The target is a helix-turn-helix DNA binding domain protein from an unclassified Caudoviricetes phage, possibly a single domain of it: MSTTTNPAKEKMDRVTQAVIDNGWKRGGSIFNMNEDGCLRKRWTKSTGKTESILYFGIDVTTAEIVDFRGIIGNREQPVGEPSVENAIAFIQDNY

The starting binder is a nanobody (VHH): EVKLVESGGGLVQPGGSLRLSCAASGSGADFTESGWYRQTPGKQRDLVADIYTGESPNYGDSVKGRFTISRDNTKNTVYLQMNSLKPEDTAVYYCYGENKDYNQYWGQGTQVTVSS

Structure prediction before any mutation:
């Protein structure tokens, strides 16, 4: 039985699975009443004294990544081009 | 059509308690994430509490230890028990849900007023 393909869902599923597999805390969606059809997530992980934060947003219509920022401690990290692969790399590099 | 119906809001004195309910119905109302946000005039919605299937709940810092979120999957209903209420808890409380396809749904809001 075929299912409806949704590129935004596919990308978000891959990042979310990496979050789960690497013990990041899943939080609620960040809601903004003025969103332009973007689904935005904020995940965190604490290891010892360090907290890592990943912001990941996706336009649900175009499947383009519209927010991709990684923070370790209080410093934003260079995470590369917005992509599922670079988001997963950031998630995995914090082990 | 997904429908979220909030109830339980009202006027209460400081130190009092209220319990909010959010009943969900309709195709697509099988949520992986449910919760409550609140909003005061002129401000963005703030997270009060959320609950992911299979995980411990999250709470906003200002409500930790006073509020408890719970979910009854057989009734498809999410509850917010609010104890030790303070005037700064006065807001419109919105229930929300997000299903496995990342579709988000919001209730119309219920007013909670904490005033002596």
């Amino acid at each position: 039985m075929s299912t409806t393909t949704n590129p935004a869902k596919e990308k978000m599923d891959r990042v979310t699975q990496a979050v789960i597999d690497n013990g990041w805390k899943r939080g609620g969606s960040i809601f903004n009443m003025n969103e332009d059809g973007c689904l935005r997530k904020r995940w965190t992980k604490s290891t010892g004294k360090t907290e890592s934060i990943l912001y990941f947003g996706i336009d649900v219509t175009t499947a383009e990544i519209v927010d991709f920022r990684g923070i370790i401690g209080n410093r934003e990290q260079p995470v590369g081009e917005p992509s599922v692969e670079n988001a997963i790399a950031f998630i995995q590099d914090n082990y | 059509e997904v429908k979220l119906v909030e109830s339980g809001g009202g006027l209460v004195q400081p130190g009092g308690s209220l319990r909010l309910s959010c009943a969900a119905s309709g195709s697509g109302a099988d949520f992986t994430e449910s919760g409550w946000y609140r909003q005061t005039p002129g401000k963005q919605r703030d997270l009060v509490a959320d609950i992911y299937t299979g995980e411990s709940p999250n709470y906003g810092d200002s409500v930790k230890g006073r509020f408890t979120i719970s979910r009854d999957n057989t009734k498809n209903t999410v509850y917010l028990q609010m104890n030790s209420l303070k005037p700064e808890d006065t807001a419109v409380y919105y229930c929300y849900g997000e299903n496995k396809d990342y579709n988000q749904y919001w209730g119309q809001g219920t007013q909670v007023t904490v005033s002596s």

Residues are numbered sequentially along each chain, not by an antibody scheme. Every structure and binding outcome described here is computed rather than measured.

The site spans a target helix bearing K9, M12 and D13, a strand running from K25 to G28, the loop after it, and strand residues L39 and K41. In the starting complex, the binder's CDR2 meets target R26 through Y52, E55 and N58. Binder E33 (CDR1) and E98 (CDR3) form salt bridges with target K41, while D101 and Y102 (CDR3) lie against the helix. Each trial edits the reference, the best design so far, and is compared with it.

## Trial 1: Y102W

Y102W, in CDR3, makes a far poorer predicted binder. The tyrosine rests against target K9, M12, D13 and L39 and hydrogen-bonds to D13. With tryptophan, the model cannot place the binder reliably. The larger ring may be hard to accommodate in this design, but no contacts are available to confirm that.

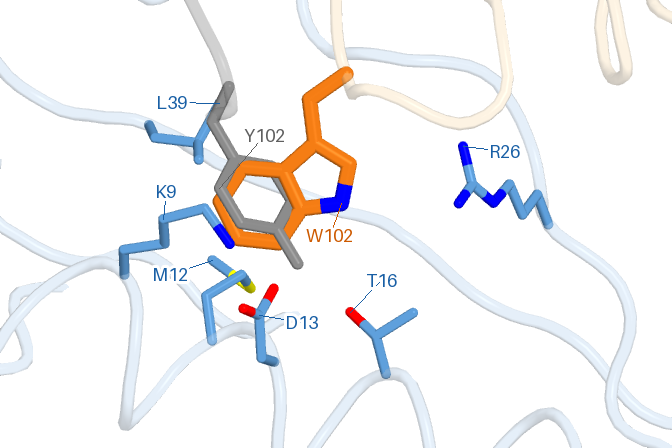
Y102W near target K9, M12, D13 and L39, with the old side chain gray, the new one orange and target residues blue. These views use one predicted model apiece and draw its polar contacts as dashes; the text follows the consensus of the predictions, so the two can differ.

## Trial 2: Y52H/Y96F

With Y52H in CDR2 and Y96F in CDR3, predicted affinity rises. Histidine keeps the tyrosine's contact with target R26 and also reaches G27. Y96 has no consistent partner, whereas the more hydrophobic F96 grazes target S29. Either edit could be responsible, and both enter the reference.

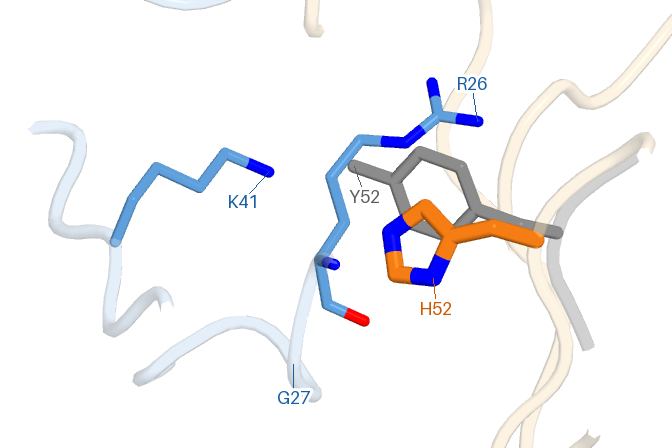
Y52H beside target R26, G27 and K41.

## Trial 3: N58R/Q104E

N58R in CDR2 with Q104E in CDR3 ranks worse. Arginine preserves the hydrogen bond to the backbone of target R26, while position 104 trades faint contact with S29 and L39 for faint contact with M33. The binder shifts, and its E33, H52 and S56 lose contacts with target S29, G27 and K25, respectively. A long cation may sit poorly near K25 and R26, though Q104E could also contribute.

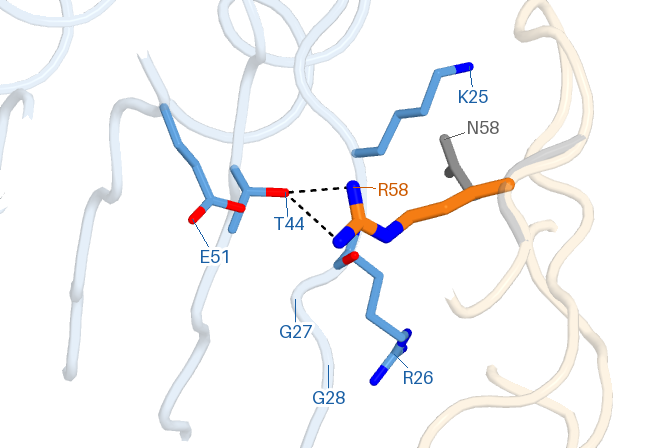
N58R near target K25 to G28, with the old binder laid onto the new pose.

## Trial 4: H52D/Y102E

The H52D/Y102E variant is much less likely to bind, by the model. It removes the ring lying against target R26 and G27 and the ring covering M12 and L39, and no dependable complex emerges. Small acids probably replace those surfaces poorly, and E102 may also be repelled by target D13.

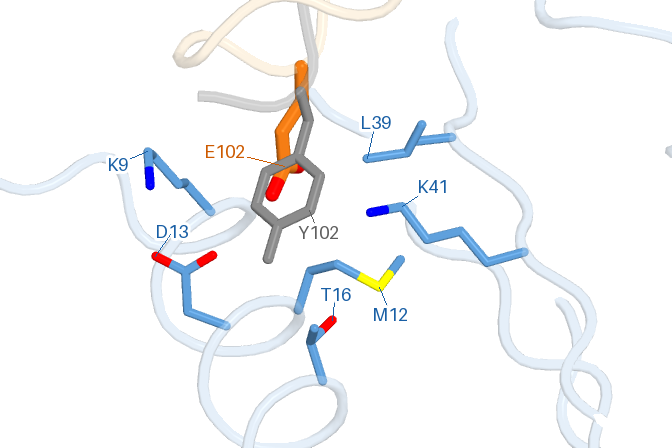
Y102E among target K9, M12, D13, T16, L39 and K41.

## Trial 5: D50S

D50S, in CDR2, is predicted to bind more tightly. The aspartate hydrogen-bonds to the backbone of target G28, whereas serine only brushes G27 and G28. Binder H52 also loses its contact with G27, and S56 a backbone hydrogen bond to K25. These losses do not explain the gain; perhaps burying a charge against the glycines costs more than its bond repays. S50 joins the reference.

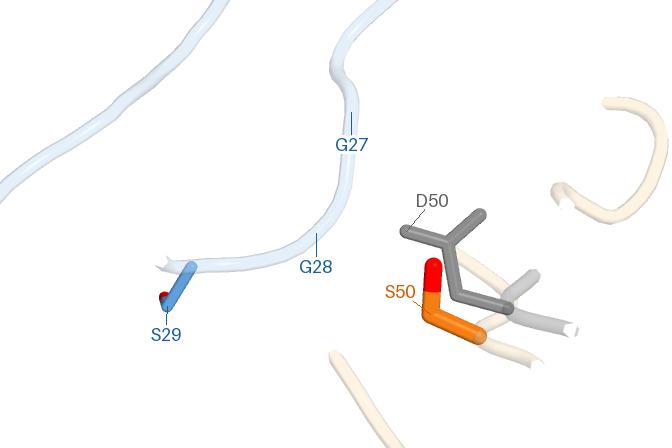
D50S next to target G27, G28 and S29.

## Trial 6: H52Y/Y102W

H52Y/Y102W is a better predicted binder and becomes the reference. The restored Y52 lies against target R26 and G27 and hydrogen-bonds to the G27 backbone. W102 keeps the hydrogen bond to D13 and the contacts with K9, M12 and L39, and extends to T16 and K41. Framework residues Y37 and Q44 settle against target S29 and F31, although binder E33 and Q104 lose contacts there.

Neither edit can take sole credit. The tryptophan that fares so badly in trial 1 is accommodated now that S50 and F96 are present, so an edit's effect can depend on its background.

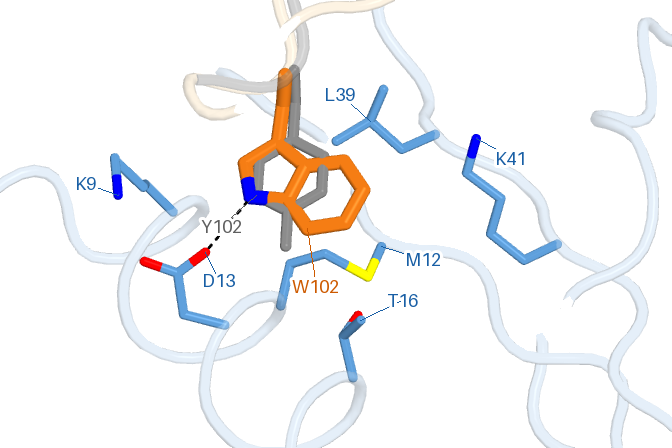
Y102W with target K9, M12, D13, T16, L39 and K41.

## Trial 7: Y52I

Y52I ranks about the same, so the reference keeps Y52. Isoleucine still covers target R26 and G27 but cannot hydrogen-bond to the G27 backbone. Elsewhere, binder E33 and W102 gain contacts while Q44, L47 and S56 lose some. Nonpolar bulk seems to matter more here than the hydroxyl.

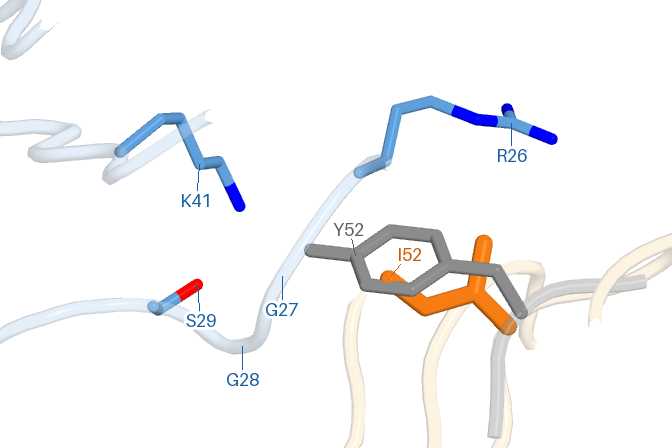
Y52I alongside target R26 to S29 and K41.

## Trial 8: E33I/N58H

Predicted affinity falls sharply with E33I/N58H, and the binder's placement becomes uncertain. Isoleucine can reproduce neither E33's salt bridge with target K41 nor its hydrogen bond to S29. Histidine replaces an amide that bonds to K25 and the R26 backbone. Either change could be costly.

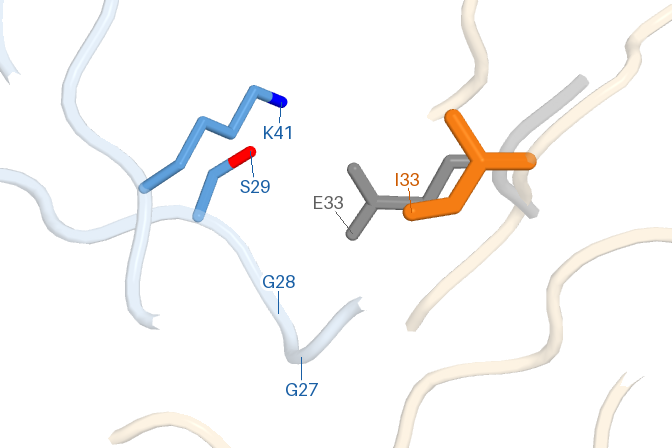
E33I near target G27, G28, S29 and K41, with the variant laid onto the earlier design's pose.

## Trial 9: Y52L/E55Y

Y52L/E55Y, both in CDR2, ranks far worse and yields no trustworthy complex. In the reference, E55 holds target R26 by a salt bridge and a backbone hydrogen bond. Since isoleucine is tolerated at 52, losing that charge is the likelier cause, although leucine is not tested alone.

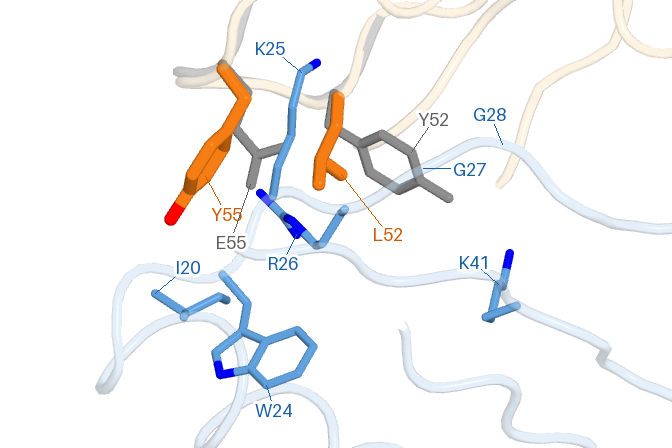
E55Y and Y52L around target W24 to G28, with the variant laid onto the earlier design's pose.

## Trial 10: S56T/W102Y

S56T in CDR2 with W102Y leaves predicted affinity essentially unchanged, and the reference stands. T56 only skims target K25, where serine forms hydrogen bonds. Y102 gives up K41 but still covers K9, M12 and L39, and hydrogen-bonds to D13 and T16. Either ring appears workable in this background.

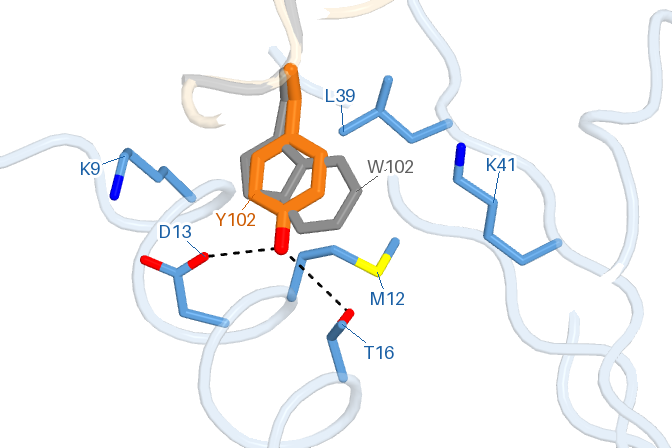
W102Y facing target K9, M12, D13, T16, L39 and K41.

## Trial 11: E98L

E98L, in CDR3, is predicted to bind far more weakly. It removes a salt bridge with target K41, and the model no longer settles on a binding position. This lone edit suggests that the lysine needs a charged partner here, even with binder E33 still available.

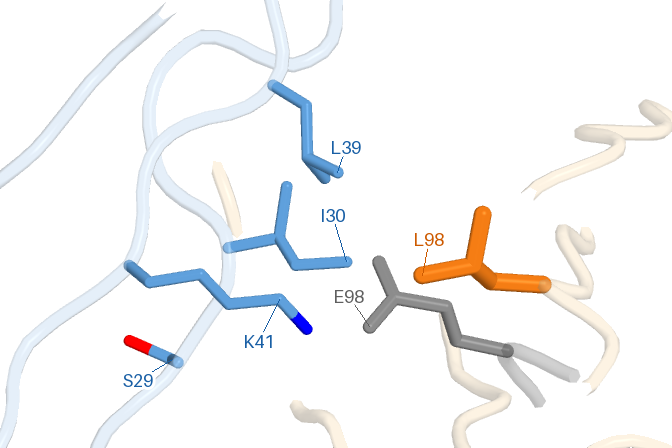
E98L close to target S29, I30, L39 and K41.

## Trial 12: S56T

On its own, S56T ranks level with the reference and is not kept. Threonine retains a hydroxyl and a hydrogen bond to target K25, though the bond from its own backbone goes. Read with trial 10, this suggests that W102 and Y102 are nearly equivalent, and that H52Y may account for much of the gain in trial 6.

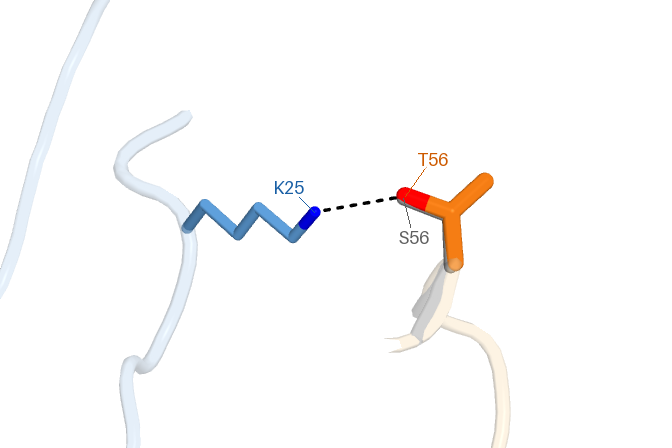
S56T beside target K25.

## Trial 13: E33L/P57D

E33L with P57D, in CDR2, gives a much poorer predicted binder that the model cannot position with confidence. Leucine forfeits E33's bonds to target K41 and S29. Replacing proline may also loosen the stretch of backbone that hydrogen-bonds to K25. This echoes trial 8, but neither trial isolates position 33.

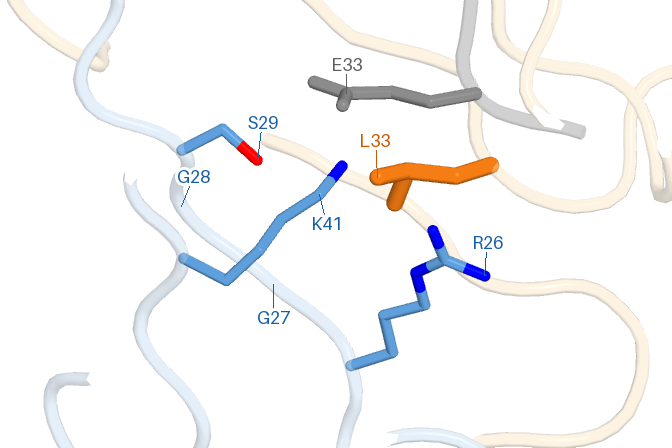
E33L near target R26 to S29 and K41.

## Trial 14: E55F/S56D

With E55F/S56D, predicted affinity drops steeply. F55 spreads over target V19, I20, W24, K25, R26 and W43, but the salt bridge to R26 is gone. D56 bonds to K25 only backbone to backbone. The binder shifts, bringing its E33 against G28 and S29 while Y37 and Q44 lose contacts with the target's loop. The added hydrophobic contact apparently cannot offset these losses.

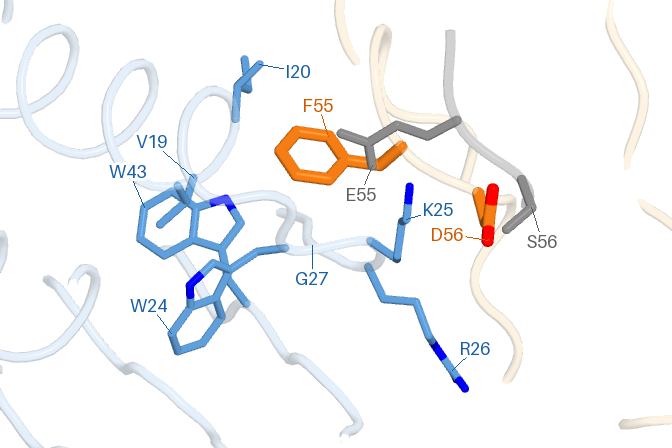
E55F and S56D among target V19, I20, W24, K25, R26 and W43.

## Trial 15: Y52D

Y52D ranks far worse. The aspartate forms a salt bridge with target R26, but binder E55 loses its own, so the arginine merely changes partners. The tyrosine's contacts with G27 disappear, as do framework contacts with S29 and N32. An acid here seems to compete with E55 while leaving the strand less covered.

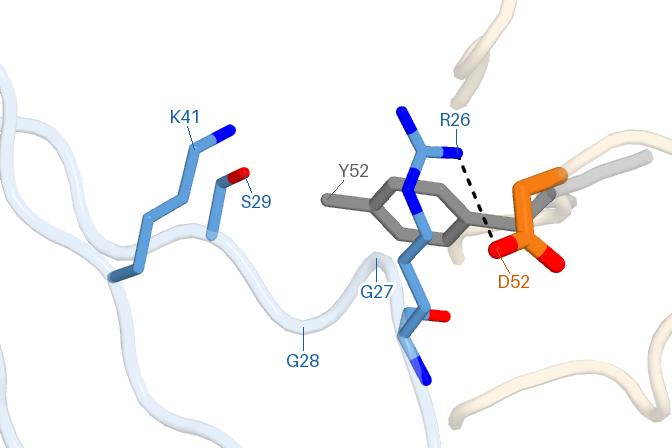
Y52D next to target R26 to S29 and K41.

## Trial 16: K100W

K100W, in CDR3, is far less likely to bind, by the model, and has no reliable placement. The lysine makes only glancing contact with target K9 and D13, which does not explain so large an effect. Its charge may complement D13, or tryptophan may disturb the loop carrying W102.

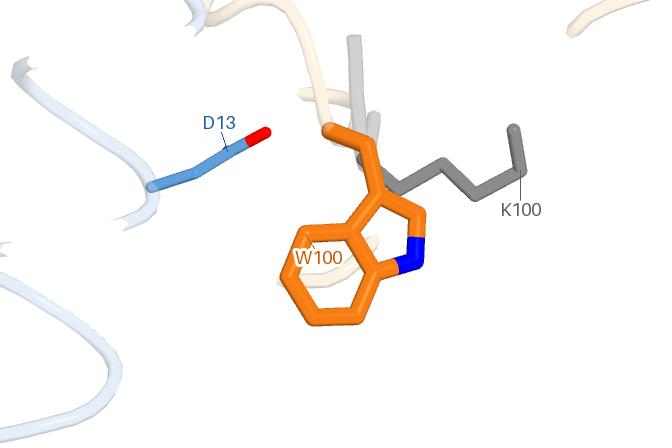
K100W near target D13, with the variant laid onto the earlier design's pose.

## Trial 17: Y52K/F96R

Y52K/F96R is predicted to bind much more weakly, with no well-defined complex. Lysine brings a positive charge beside target R26, and arginine replaces a ring that by now rests against target F31. Charge repulsion and the lost aromatic contact are both plausible causes.

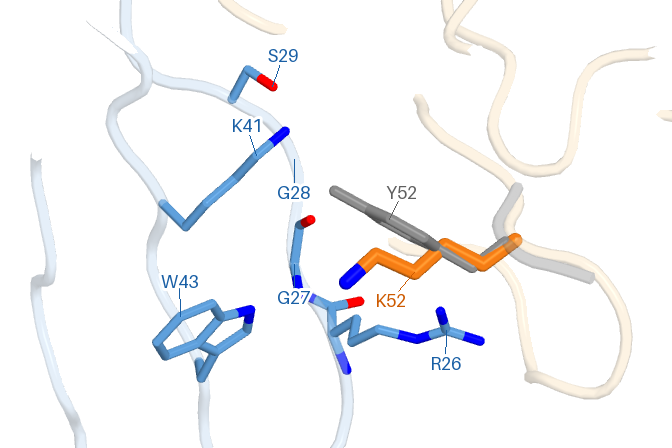
Y52K near target R26 to S29, K41 and W43, with the variant laid onto the earlier design's pose.

## Trial 18: S50N/N58L

S50N/N58L is a poorer predicted binder. N50, like serine, only brushes target G27 and G28. L58 lies against K25 and G27 but lacks the asparagine's hydrogen bonds to K25 and the R26 backbone, and binder Q44 leaves F31. The missing bonds are a likely cause, though the larger residue at 50 may contribute.

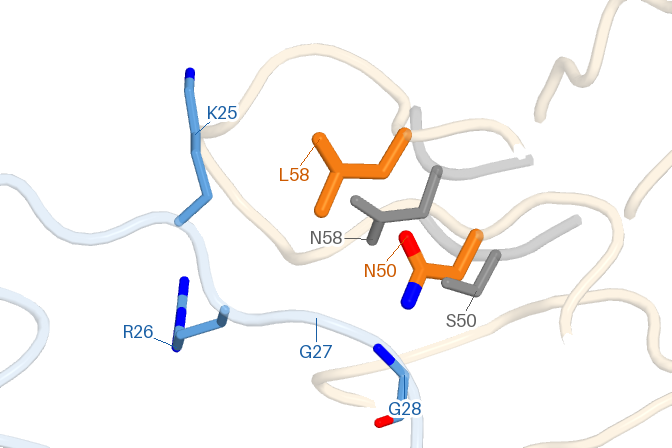
N58L and S50N along target K25 to G28.

## Trial 19: Y52K/F96P

Y52K/F96P ranks far worse, and the model finds no convincing complex. Lysine again replaces the ring next to target R26. Proline removes the aromatic contact with F31 and may distort the base of CDR3. The two effects cannot be separated.

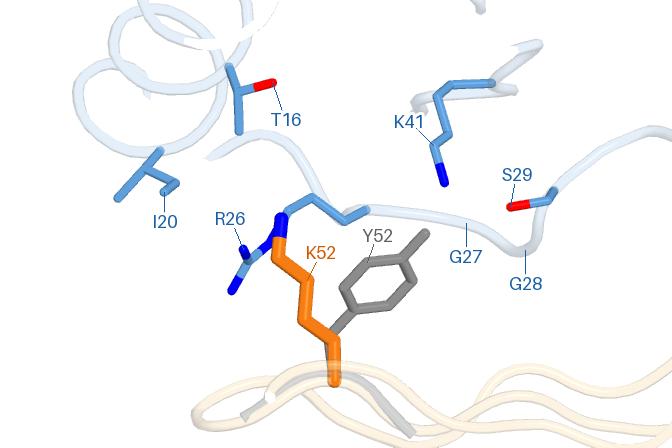
Y52K near target R26 to S29 and K41, with the variant laid onto the earlier design's pose.

## The final design

The best design comes from trial 6 and differs from the start by D50S/Y96F/Y102W. It ranks far better than the starting nanobody, and its interface is predicted with confidence.

Its sequence is: EVKLVESGGGLVQPGGSLRLSCAASGSGADFTESGWYRQTPGKQRDLVASIYTGESPNYGDSVKGRFTISRDNTKNTVYLQMNSLKPEDTAVYYCFGENKDWNQYWGQGTQVTVSS

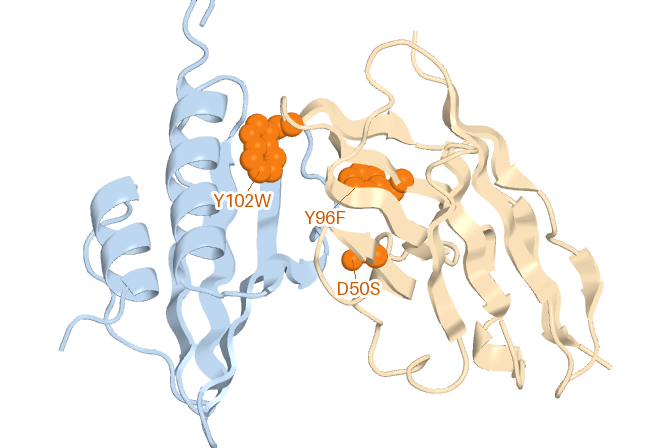
The whole final complex, with the target pale blue, the binder pale orange and side chains that differ from the start as orange spheres.

## What this target wants

The predictions favor acids facing the target's basic residues: binder E98 and E33 at K41, and E55 at R26. Only E98 is tested alone, but every variant that replaces one of them with an uncharged residue ranks far worse.

Along the target's K25 to G28 strand, they favor a bulky, uncharged side chain at binder position 52, either tyrosine or isoleucine, and a small, neutral serine at 50. A hydroxyl at 56 and asparagine at 58 supply hydrogen bonds.

At the helix, the model prefers an aromatic residue at binder position 102 that covers M12 and L39 and hydrogen-bonds to D13. Tyrosine and tryptophan both serve, although tryptophan depends on the background. Target F31 is met by binder F96 and framework residues Y37, Q44 and W106.

The predictions argue against aspartate at 50 or 52, tryptophan at 100, and trading salt bridges for hydrophobic bulk. Less certainly, because these edits come in pairs, they also disfavor lysine at 52, glutamate at 102, and replacing P57, N58 or F96.